The target is acyl carrier protein from Bacillota.

Target sequence: MVLNKVIYLLAEILGVDNEDINEKTEFTEEYGISSIDVAKLIIAVEEEFNIVIHDDKAAFFRSVGDMVDYIRDYYI

Starting minibinder sequence: NKEEEEEEEEEEKLLKKLKRLFSIVLFIELRELKASGDENAEEAFQEIVKELKDLFRDFLKEHGLESLFSKFEDLAEEVVEEVLEKFRKEQ

Modelled complex:
């Protein structure tokens, strides 16, 4: 659900297969994920889930899992 | 005038999105610079700002939106000040 949607959005941004991304995928240049890619993902996630992610909190997401956890906690 | 109103609304939406992208990227880059322990972090950050501004201006030029350069420059300056201020307060 949340994880699969985040994976889909990131895969579209990166131009890769969904199977190349998982909860442990880190937002680093070593994984081929730039700061611009992360910013695009954050904006896409806000639109997909109708939530607010403040710009200064965006810097603390280190992985797909971190973002998924934030989204799940948002609804609680 | 209707055509002008629609174009202006689209430009404002684009500028809002560009402002968000610019802000988020700068927060990420500044956090990484501070984590690296680089003694020239402030100079390195200003270089990142310059490079990011160039990238966004190239994007606008590529899409025929050079008329937005001045507005983009104003919002970029505002964002840089906000990012630096927030980082100082969080220390």
């Amino acid at each position: 659900m949340v994880l699969n949607k985040v994976i889909y959005l990131l895969a579209e941004i990166l131009g890769v297969d969904n199977e190349d991304i998982n909860e442990k995928t880190e937002f680093t240049e070593e994984y081929g994920i730039s700061s611009i890619d992360v910013a695009k993902l954050i904006i896409a996630v806000e639109e997909e889930f109708n939530i607010v992610i403040h710009d200064d909190k965006a810097a603390f997401f280190r992985s797909v899992g971190d973002m998924v956890d934030y989204i799940r906690d948002y609804y609680i | 005038n209707k055509e002008e109103e629609e174009e202006e609304e689209e430009e404002e939406k684009l500028l809002k999105k560009l402002k968000r992208l610019f802000s988020i990227v700068l927060f990420i880059e500044l956090r990484e610079l501070k984590a690296s322990g680089d003694e020239n972090a402030e100079e390195a950050f200003q270089e990142i700002v310059k490079e990011l501004k160039d990238l966004f201006r190239d994007f606008l030029k590529e899409h025929g939106l050079e008329s937005l350069f001045s507005k983009f420059e104003d919002l970029a300056e505002e964002v840089v000040e906000e990012v630096l201020e927030k980082f100082r307060k969080e220390q």

The structures and outcomes described here are computed by a structural model, so the effects are plausible predictions that have not been measured.

## Trial 1

The starting design is the current lead. What happens when its Arg20 is mutated to Asn and its Glu32 to Arg?

Result: The variant ranks far lower. In the binder's first helix, Arg20 forms salt bridges with the target's Glu46 and Asp55 and a hydrogen bond to the backbone of Ile53. Short, neutral Asn keeps backbone bonding but loses both bridges. Arg32 makes new contacts, including a bridge to the target's Glu29, but these apparently do not compensate.

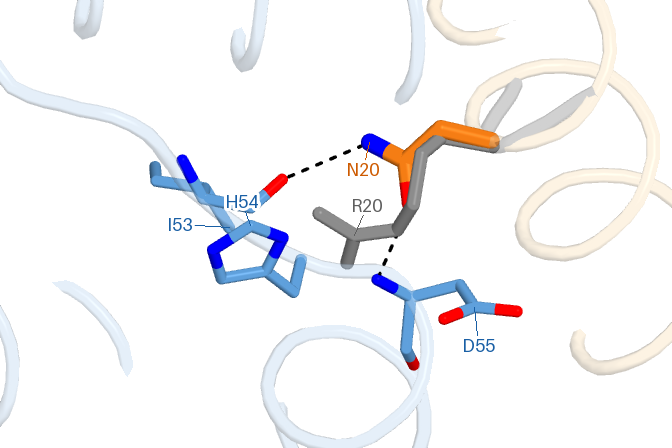
Arg20 to Asn near target Ile53, His54 and Asp55, with the old binder laid onto the new pose (old side chain gray, new orange, target residues blue). In every panel, a dashed line is a polar contact in that particular model; only those that persist from model to model count as bonds in the text.

## Trial 2

How does the binder fare with Ile28 to Asp, Arg31 to Leu and Leu55 to Tyr?

Result: Predicted affinity decreases sharply, and the model cannot place the binder reliably. In the lead, Ile28 nestles against the target's Ser35, Val38 and Ala59, Arg31 lies on its Ala59 and Phe60, and Leu55 only grazes its Ile36. Putting a charge in the largely nonpolar site of Ile28 is a likely cause.

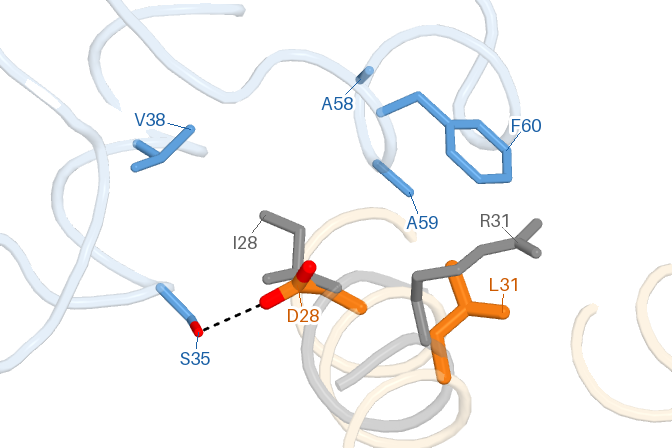
Ile28 to Asp and Arg31 to Leu near target Ser35, Val38, Ala59 and Phe60.

## Trial 3

What follows from Ile24 to Leu and Phe27 to Leu?

Result: The pair is predicted to be harmless, and the lead stays. Leu24 keeps the target's Ala39 and Ile42 and trades Asp55 for Ile43, a natural partner for a nonpolar side chain. Leu27 still touches the target's Asp55 but no longer Asp56. Gains and losses may cancel.

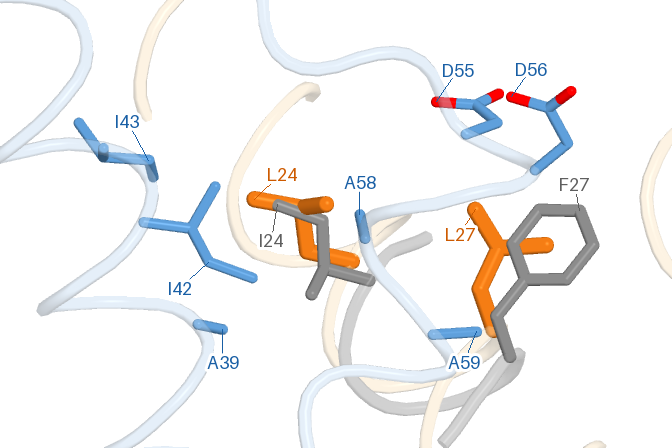
Ile24 to Leu and Phe27 to Leu near target Ala39, Ile42, Ile43, Asp55 and Asp56.

## Trial 4

What is the effect of Leu21 to His, Glu29 to Met and Glu32 to Asp?

Result: This design is far inferior by the score, with no dependable binding geometry. The lead's Leu21 covers the target's Ala39, Lys40 and Ile43, where polar His may fit poorly. Met cannot reproduce the hydrogen bond from Glu29 to the target's Ser35. Glu32 has no stable contact to lose.

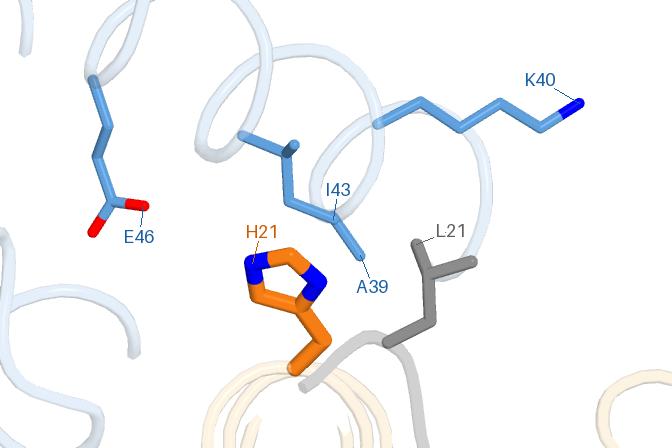
Leu21 to His near target Ala39, Lys40 and Ile43.

## Trial 5

Where do Val25 to Thr, Ile28 to Met and Lys34 to Arg leave the design?

Result: It ranks lower. Thr25 still meets the target's Ser35 and Ile36, Met28 keeps the partners of Ile28, and position 34 stays out of contact. The contacts leave the drop unexplained, though Thr is more polar than Val, and Met more flexible than Ile.

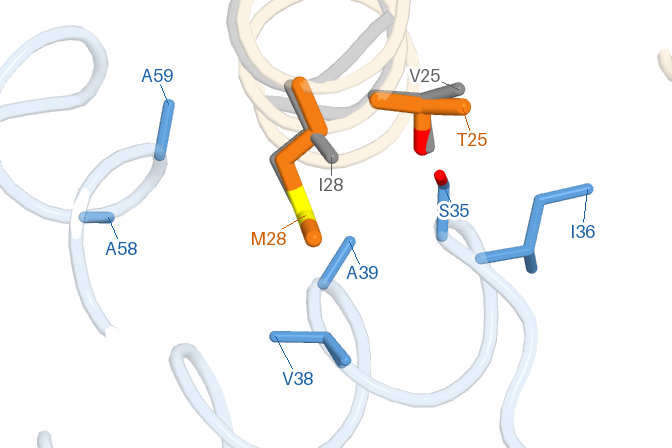
Val25 to Thr and Ile28 to Met near target Ser35, Ile36, Val38 and Ala59.

## Trial 6

What do Phe27 to Leu, Glu47 to Lys and Lys86 to Phe do together?

Result: Predicted affinity is about unchanged, so the lead is kept. Leu27 again lets go of the target's Asp56. In the binder's third helix, Phe86 replaces a salt bridge to that residue with packing against it and Asp55, suggesting that the bridge is dispensable. The binder's position 47 makes no lasting contact.

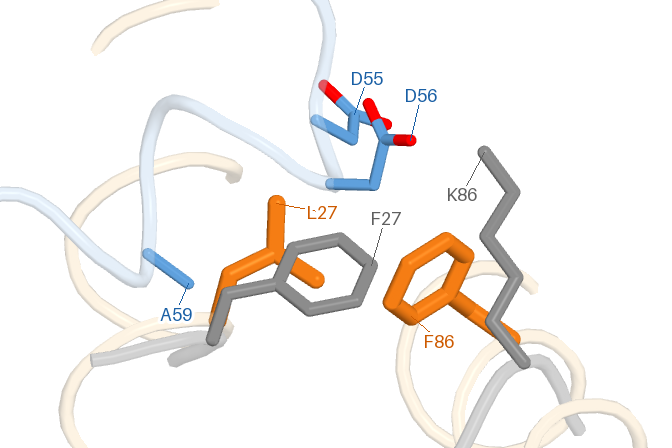
Phe27 to Leu and Lys86 to Phe near target Asp55, Asp56 and Ala59.

## Trial 7

How does the model respond to Arg20 to Gln and Val25 to Leu?

Result: The mutations are predicted to be very harmful, and the binder's placement becomes uncertain. Gln lacks the charge that pairs Arg20 with the target's Glu46 and Asp55. Leu may also be too large for the spot Val25 occupies on the target's Ser35 and Ile36.

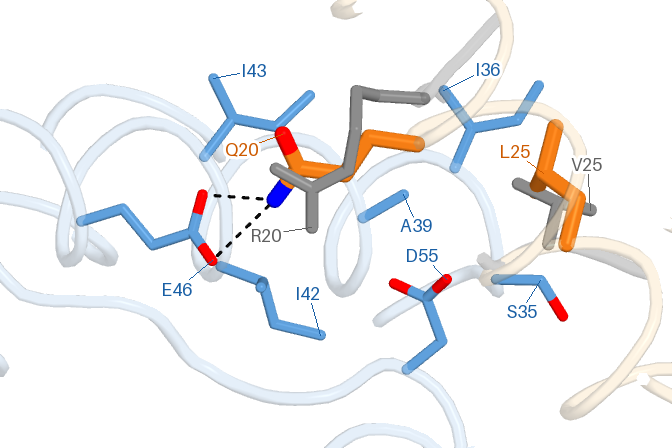
Arg20 to Gln and Val25 to Leu near target Ser35, Ile36, Glu46 and Asp55.

## Trial 8

What comes of Phe27 to Val and Ile28 to Met?

Result: The variant ranks well below the lead. Met28 retains its neighbors, but the smaller Val27 loses the target's Asp56. The binder's Ser23, Ile24 and Lys86 also lose packing against the target's Asp55 or Asp56, so this side of the interface appears to loosen.

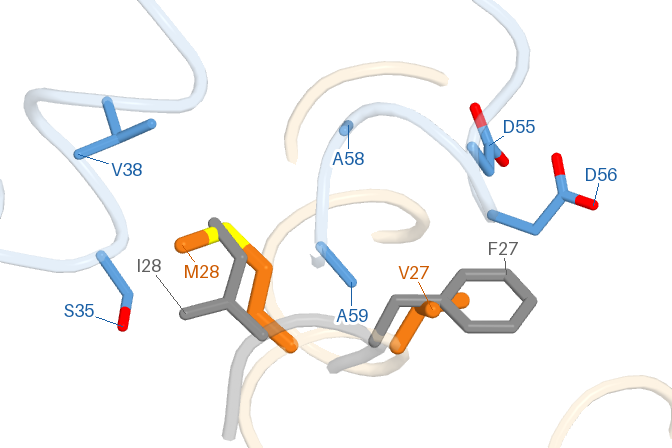
Phe27 to Val and Ile28 to Met near target Val38, Asp55, Asp56 and Ala59.

## Trial 9

What happens with Arg20 to His and Ser23 to Asn?

Result: Predicted affinity decreases steeply. Asn23 preserves the hydrogen bond Ser makes to the target's Asp55. His20 hydrogen-bonds to the target's Glu46 and Asp55, but the salt bridges and the bond to the Ile53 backbone disappear. Mostly uncharged His seems a poor substitute for Arg between two acids.

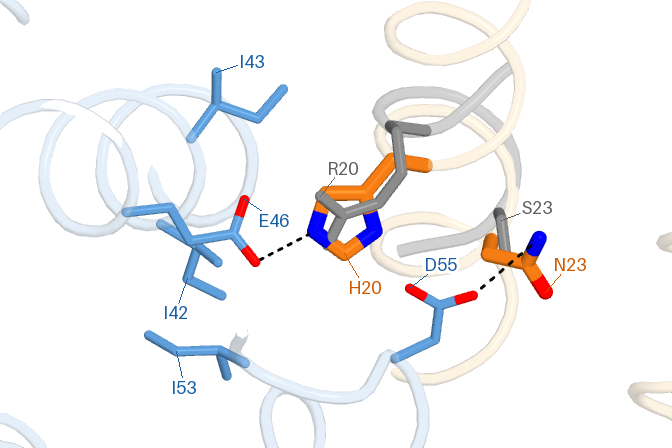
Arg20 to His and Ser23 to Asn near target Glu46, Ile53 and Asp55.

## Trial 10

How do Lys17 to Asn and Ile28 to Val compare with the lead?

Result: They are greatly inferior by the score. Asn17 gives up a salt bridge with the target's Glu47. Val28, one carbon smaller than Ile, touches the target's Ser35 but falls short of Val38 and Ala59, probably leaving a gap. Either loss could matter.

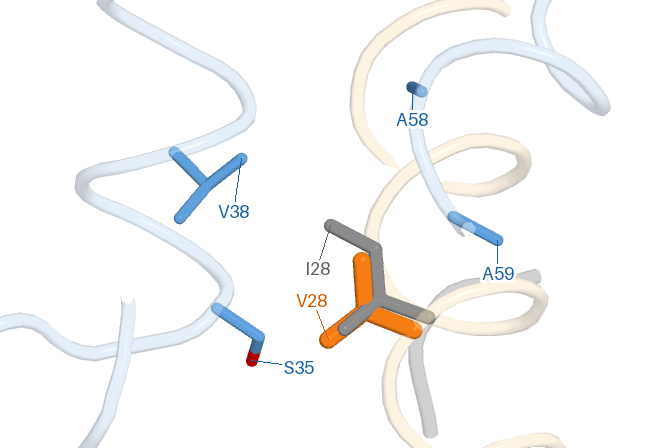
Ile28 to Val near target Ser35, Val38 and Ala59.

## Trial 11

What is the outcome of Arg31 to Val, Lys86 to Ser and Glu90 to Asn?

Result: The design ranks about level with the lead and is not adopted. Val31 rests on the target's Ala59 and Phe60 as Arg does, suggesting that packing counts for more than charge here. Ser86 loses the target's Asp56 at no evident cost, and position 90 stays clear of the target.

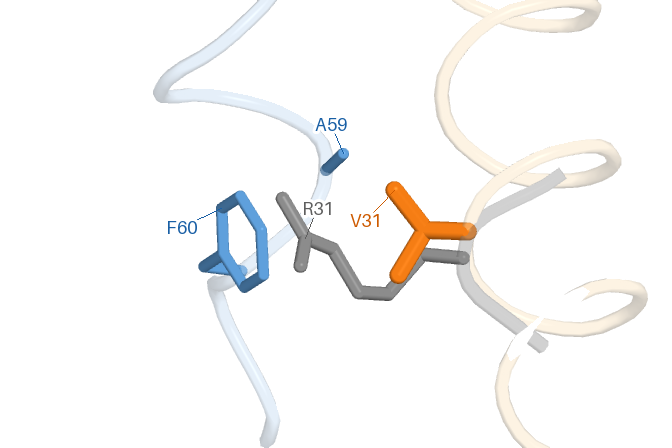
Arg31 to Val near target Ala59 and Phe60.

## Trial 12

What do Ala35 to Asp and Lys86 to Phe bring?

Result: This variant ranks higher and becomes the current lead. Where Ala has no steady partner, the binder's Asp35 forms a salt bridge with Arg62 in a target loop. Phe86 loses its charge pairing with the target's Asp56 but still leans on it. The new bridge is a plausible source of the gain, although neither mutation is tested alone.

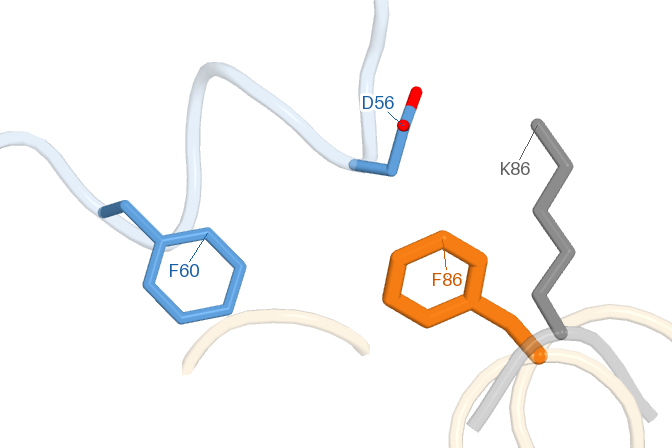
Lys86 to Phe near target Asp56 and Phe60.

## Trial 13

How does the lead take Leu21 to Met and Val25 to Leu?

Result: The pair is predicted to be strongly harmful. Met21 keeps the target's Ala39, Lys40 and Ile43, while Leu25 adds Ala39 to its contacts with Ser35 and Ile36. The binder's Arg20 and Glu29 each lose some packing. Such small changes hardly explain the drop, though the larger Leu25 may nudge the helix out of place.

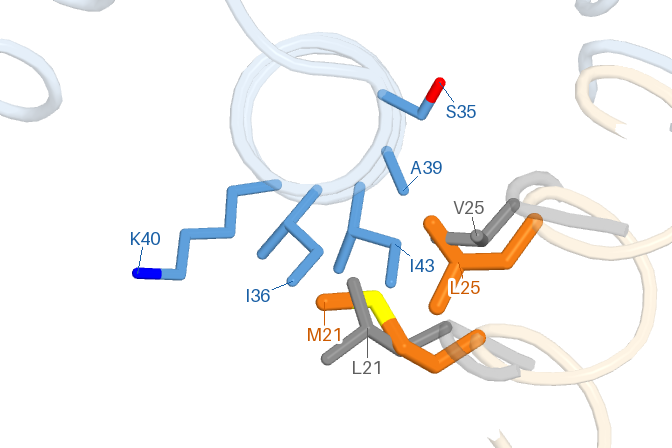
Leu21 to Met and Val25 to Leu near target Ser35, Ile36, Ala39, Lys40 and Ile43.

## Trial 14

What follows from Leu21 to Ile, Ile28 to Val and Glu29 to Ile?

Result: Predicted affinity decreases greatly. Ile21 holds only the target's Ile43, losing Ala39 and Lys40. Val28 again misses the target's Val38, and Ile29 cannot hydrogen-bond to its Ser35. All three side chains are nonpolar, but their shapes appear to match the surface poorly.

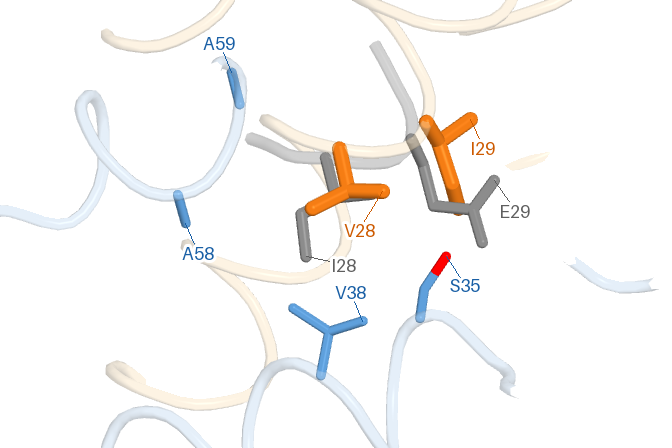
Ile28 to Val and Glu29 to Ile near target Ser35, Val38 and Ala59.

## Trial 15

What is the effect of Phe27 to Tyr and Phe86 to Leu?

Result: The variant is inferior by the score. Tyr27 lies against the target's Asp55 and Asp56 just as Phe does, with no new hydrogen bond from its hydroxyl. Leu86 drops away from the target's Asp56. Since Ser86 is tolerated in trial 11, that loss may not be the whole explanation.

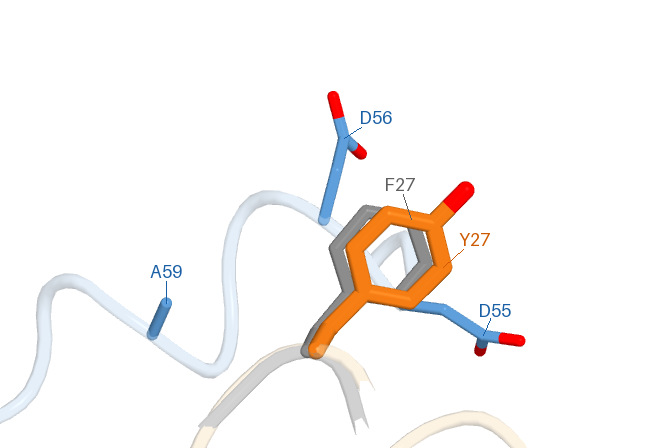
Phe27 to Tyr near target Asp55, Asp56 and Ala59.

## Trial 16

How do Ile24 to Leu and Glu90 to Gln fare?

Result: They are predicted to be helpful, and both are carried forward. Leu24 keeps the target's Ala39, Ile42 and Asp55 and adds Ile43, likely covering this nonpolar patch more fully. Gln90, like Glu, only brushes the target's Phe60. The binder's Phe87 now meets that ring, and its Arg31 reaches the target's Arg62. Unlike in trial 3, Leu24 is accompanied by Phe27, but the backgrounds differ in other ways too.

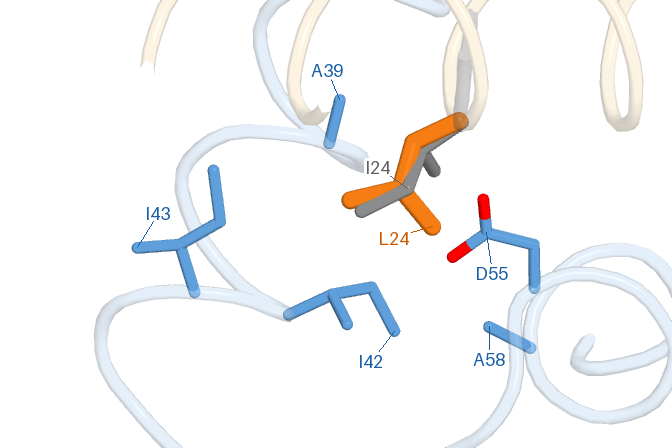
Ile24 to Leu near target Ala39, Ile42, Ile43 and Asp55.

## Trial 17

What happens with Ile28 to Leu, Glu32 to Lys and Lys50 to Leu?

Result: Predicted affinity increases, making this the current lead. Leu28 fills the same site on the target's Ser35, Val38 and Ala59 with a differently branched chain. Lys32 hydrogen-bonds to the target's Ser35, which Glu only skims, and Leu50 is outside the interface. The binder's Phe27 and Arg31 also pick up the target's Ala59, hinting at a snugger fit that cannot be assigned to one mutation.

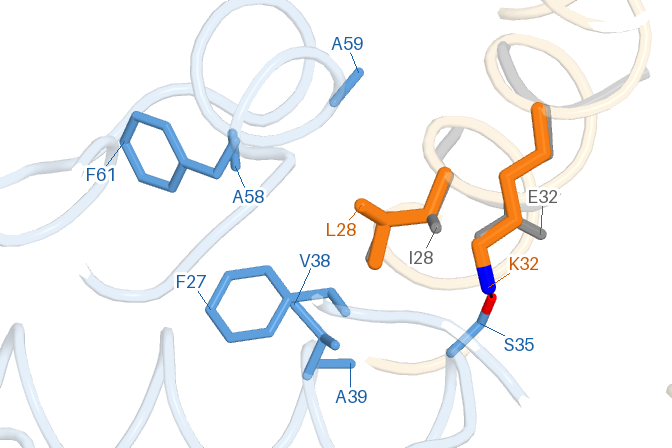
Ile28 to Leu and Glu32 to Lys near target Phe27, Ser35, Val38 and Ala59.

## Trial 18

Where do Phe27 to Leu and Asp54 to Lys leave the design?

Result: It ranks lower. Leu27 keeps the target's Asp55 but loses Asp56 and Ala59, and the binder's Ser23 loses its hydrogen bond to Asp55. Position 54 makes no stable contact. Leu27 is tolerated in trials 3 and 6, so the ring may matter more now that it reaches Ala59, or Lys54 may act indirectly.

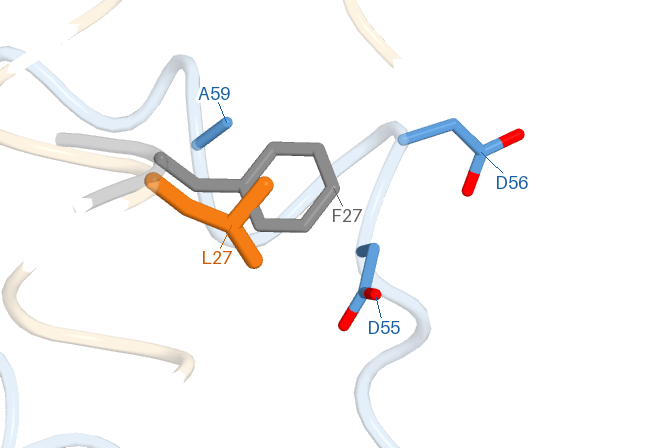
Phe27 to Leu near target Asp55, Asp56 and Ala59.

## Trial 19

What comes of Ser23 to Lys and Val25 to Ala?

Result: The variant is much inferior by the score, and the lead stands. Lys23 turns a hydrogen bond with the target's Asp55 into a salt bridge, but Ala25 loses the target's Ser35, keeping only Ile36. The binder's Phe86 and Phe87 both leave the target's Phe60. The added charge pair apparently cannot make up for the lost packing.

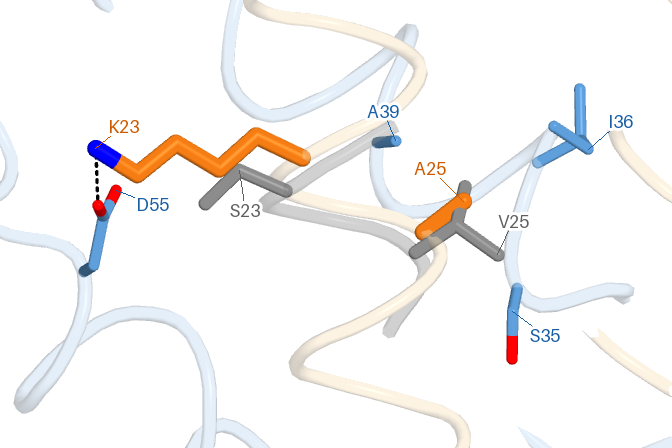
Ser23 to Lys and Val25 to Ala near target Ser35, Ile36 and Asp55.

## What this target wants

The best design is that of trial 17, which ranks far higher than the start and has a confidently predicted interface. It carries Ile24 to Leu, Ile28 to Leu, Glu32 to Lys, Ala35 to Asp, Lys50 to Leu, Lys86 to Phe and Glu90 to Gln.

Final sequence: NKEEEEEEEEEEKLLKKLKRLFSLVLFLELRKLKDSGDENAEEAFQEIVLELKDLFRDFLKEHGLESLFSKFEDLAEEVVEEVLEFFRKQQ

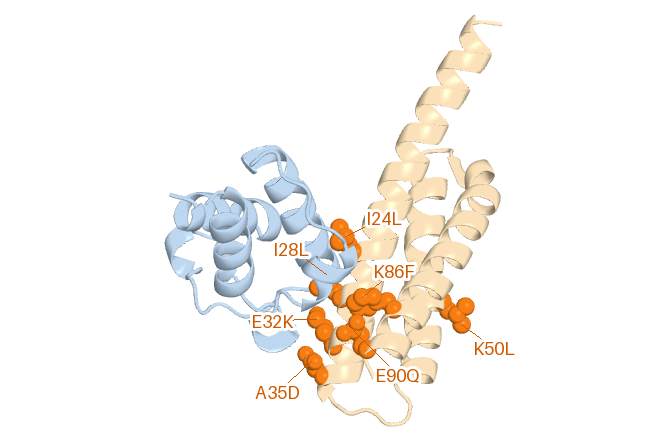
The final complex, with the target pale blue, the binder pale orange and side chains that differ from the start as orange spheres.

The predictions favor a first helix that lays closely fitting nonpolar side chains on the target's helical surface from Ser35 to Ile43. The binder's Leu21 sits on Ala39, Leu24 on Ala39, Ile42 and Ile43, Val25 on Ser35 and Ile36, and Leu28 on Ser35, Val38 and Ala59. Beside them, the binder's Phe27 covers the target's Asp55, Asp56 and Ala59. Position 31 packs on the target's Ala59 and Phe60 and seems less demanding, while the binder's Phe86 and Phe87 also meet Phe60.

Around this core, the model favors matched polar groups: Arg20 between the target's Glu46 and Asp55, Ser23 bonded to its Asp55, Glu29 and Lys32 bonded to its Ser35, and Asp35 paired with its Arg62.

Because the mutations come in groups, individual blame is uncertain. Still, the predictions argue against replacing Arg20, Leu21, Val25 or Glu29 with any residue tried, against Val or Tyr at position 27, and against Asp, Val or Met at position 28.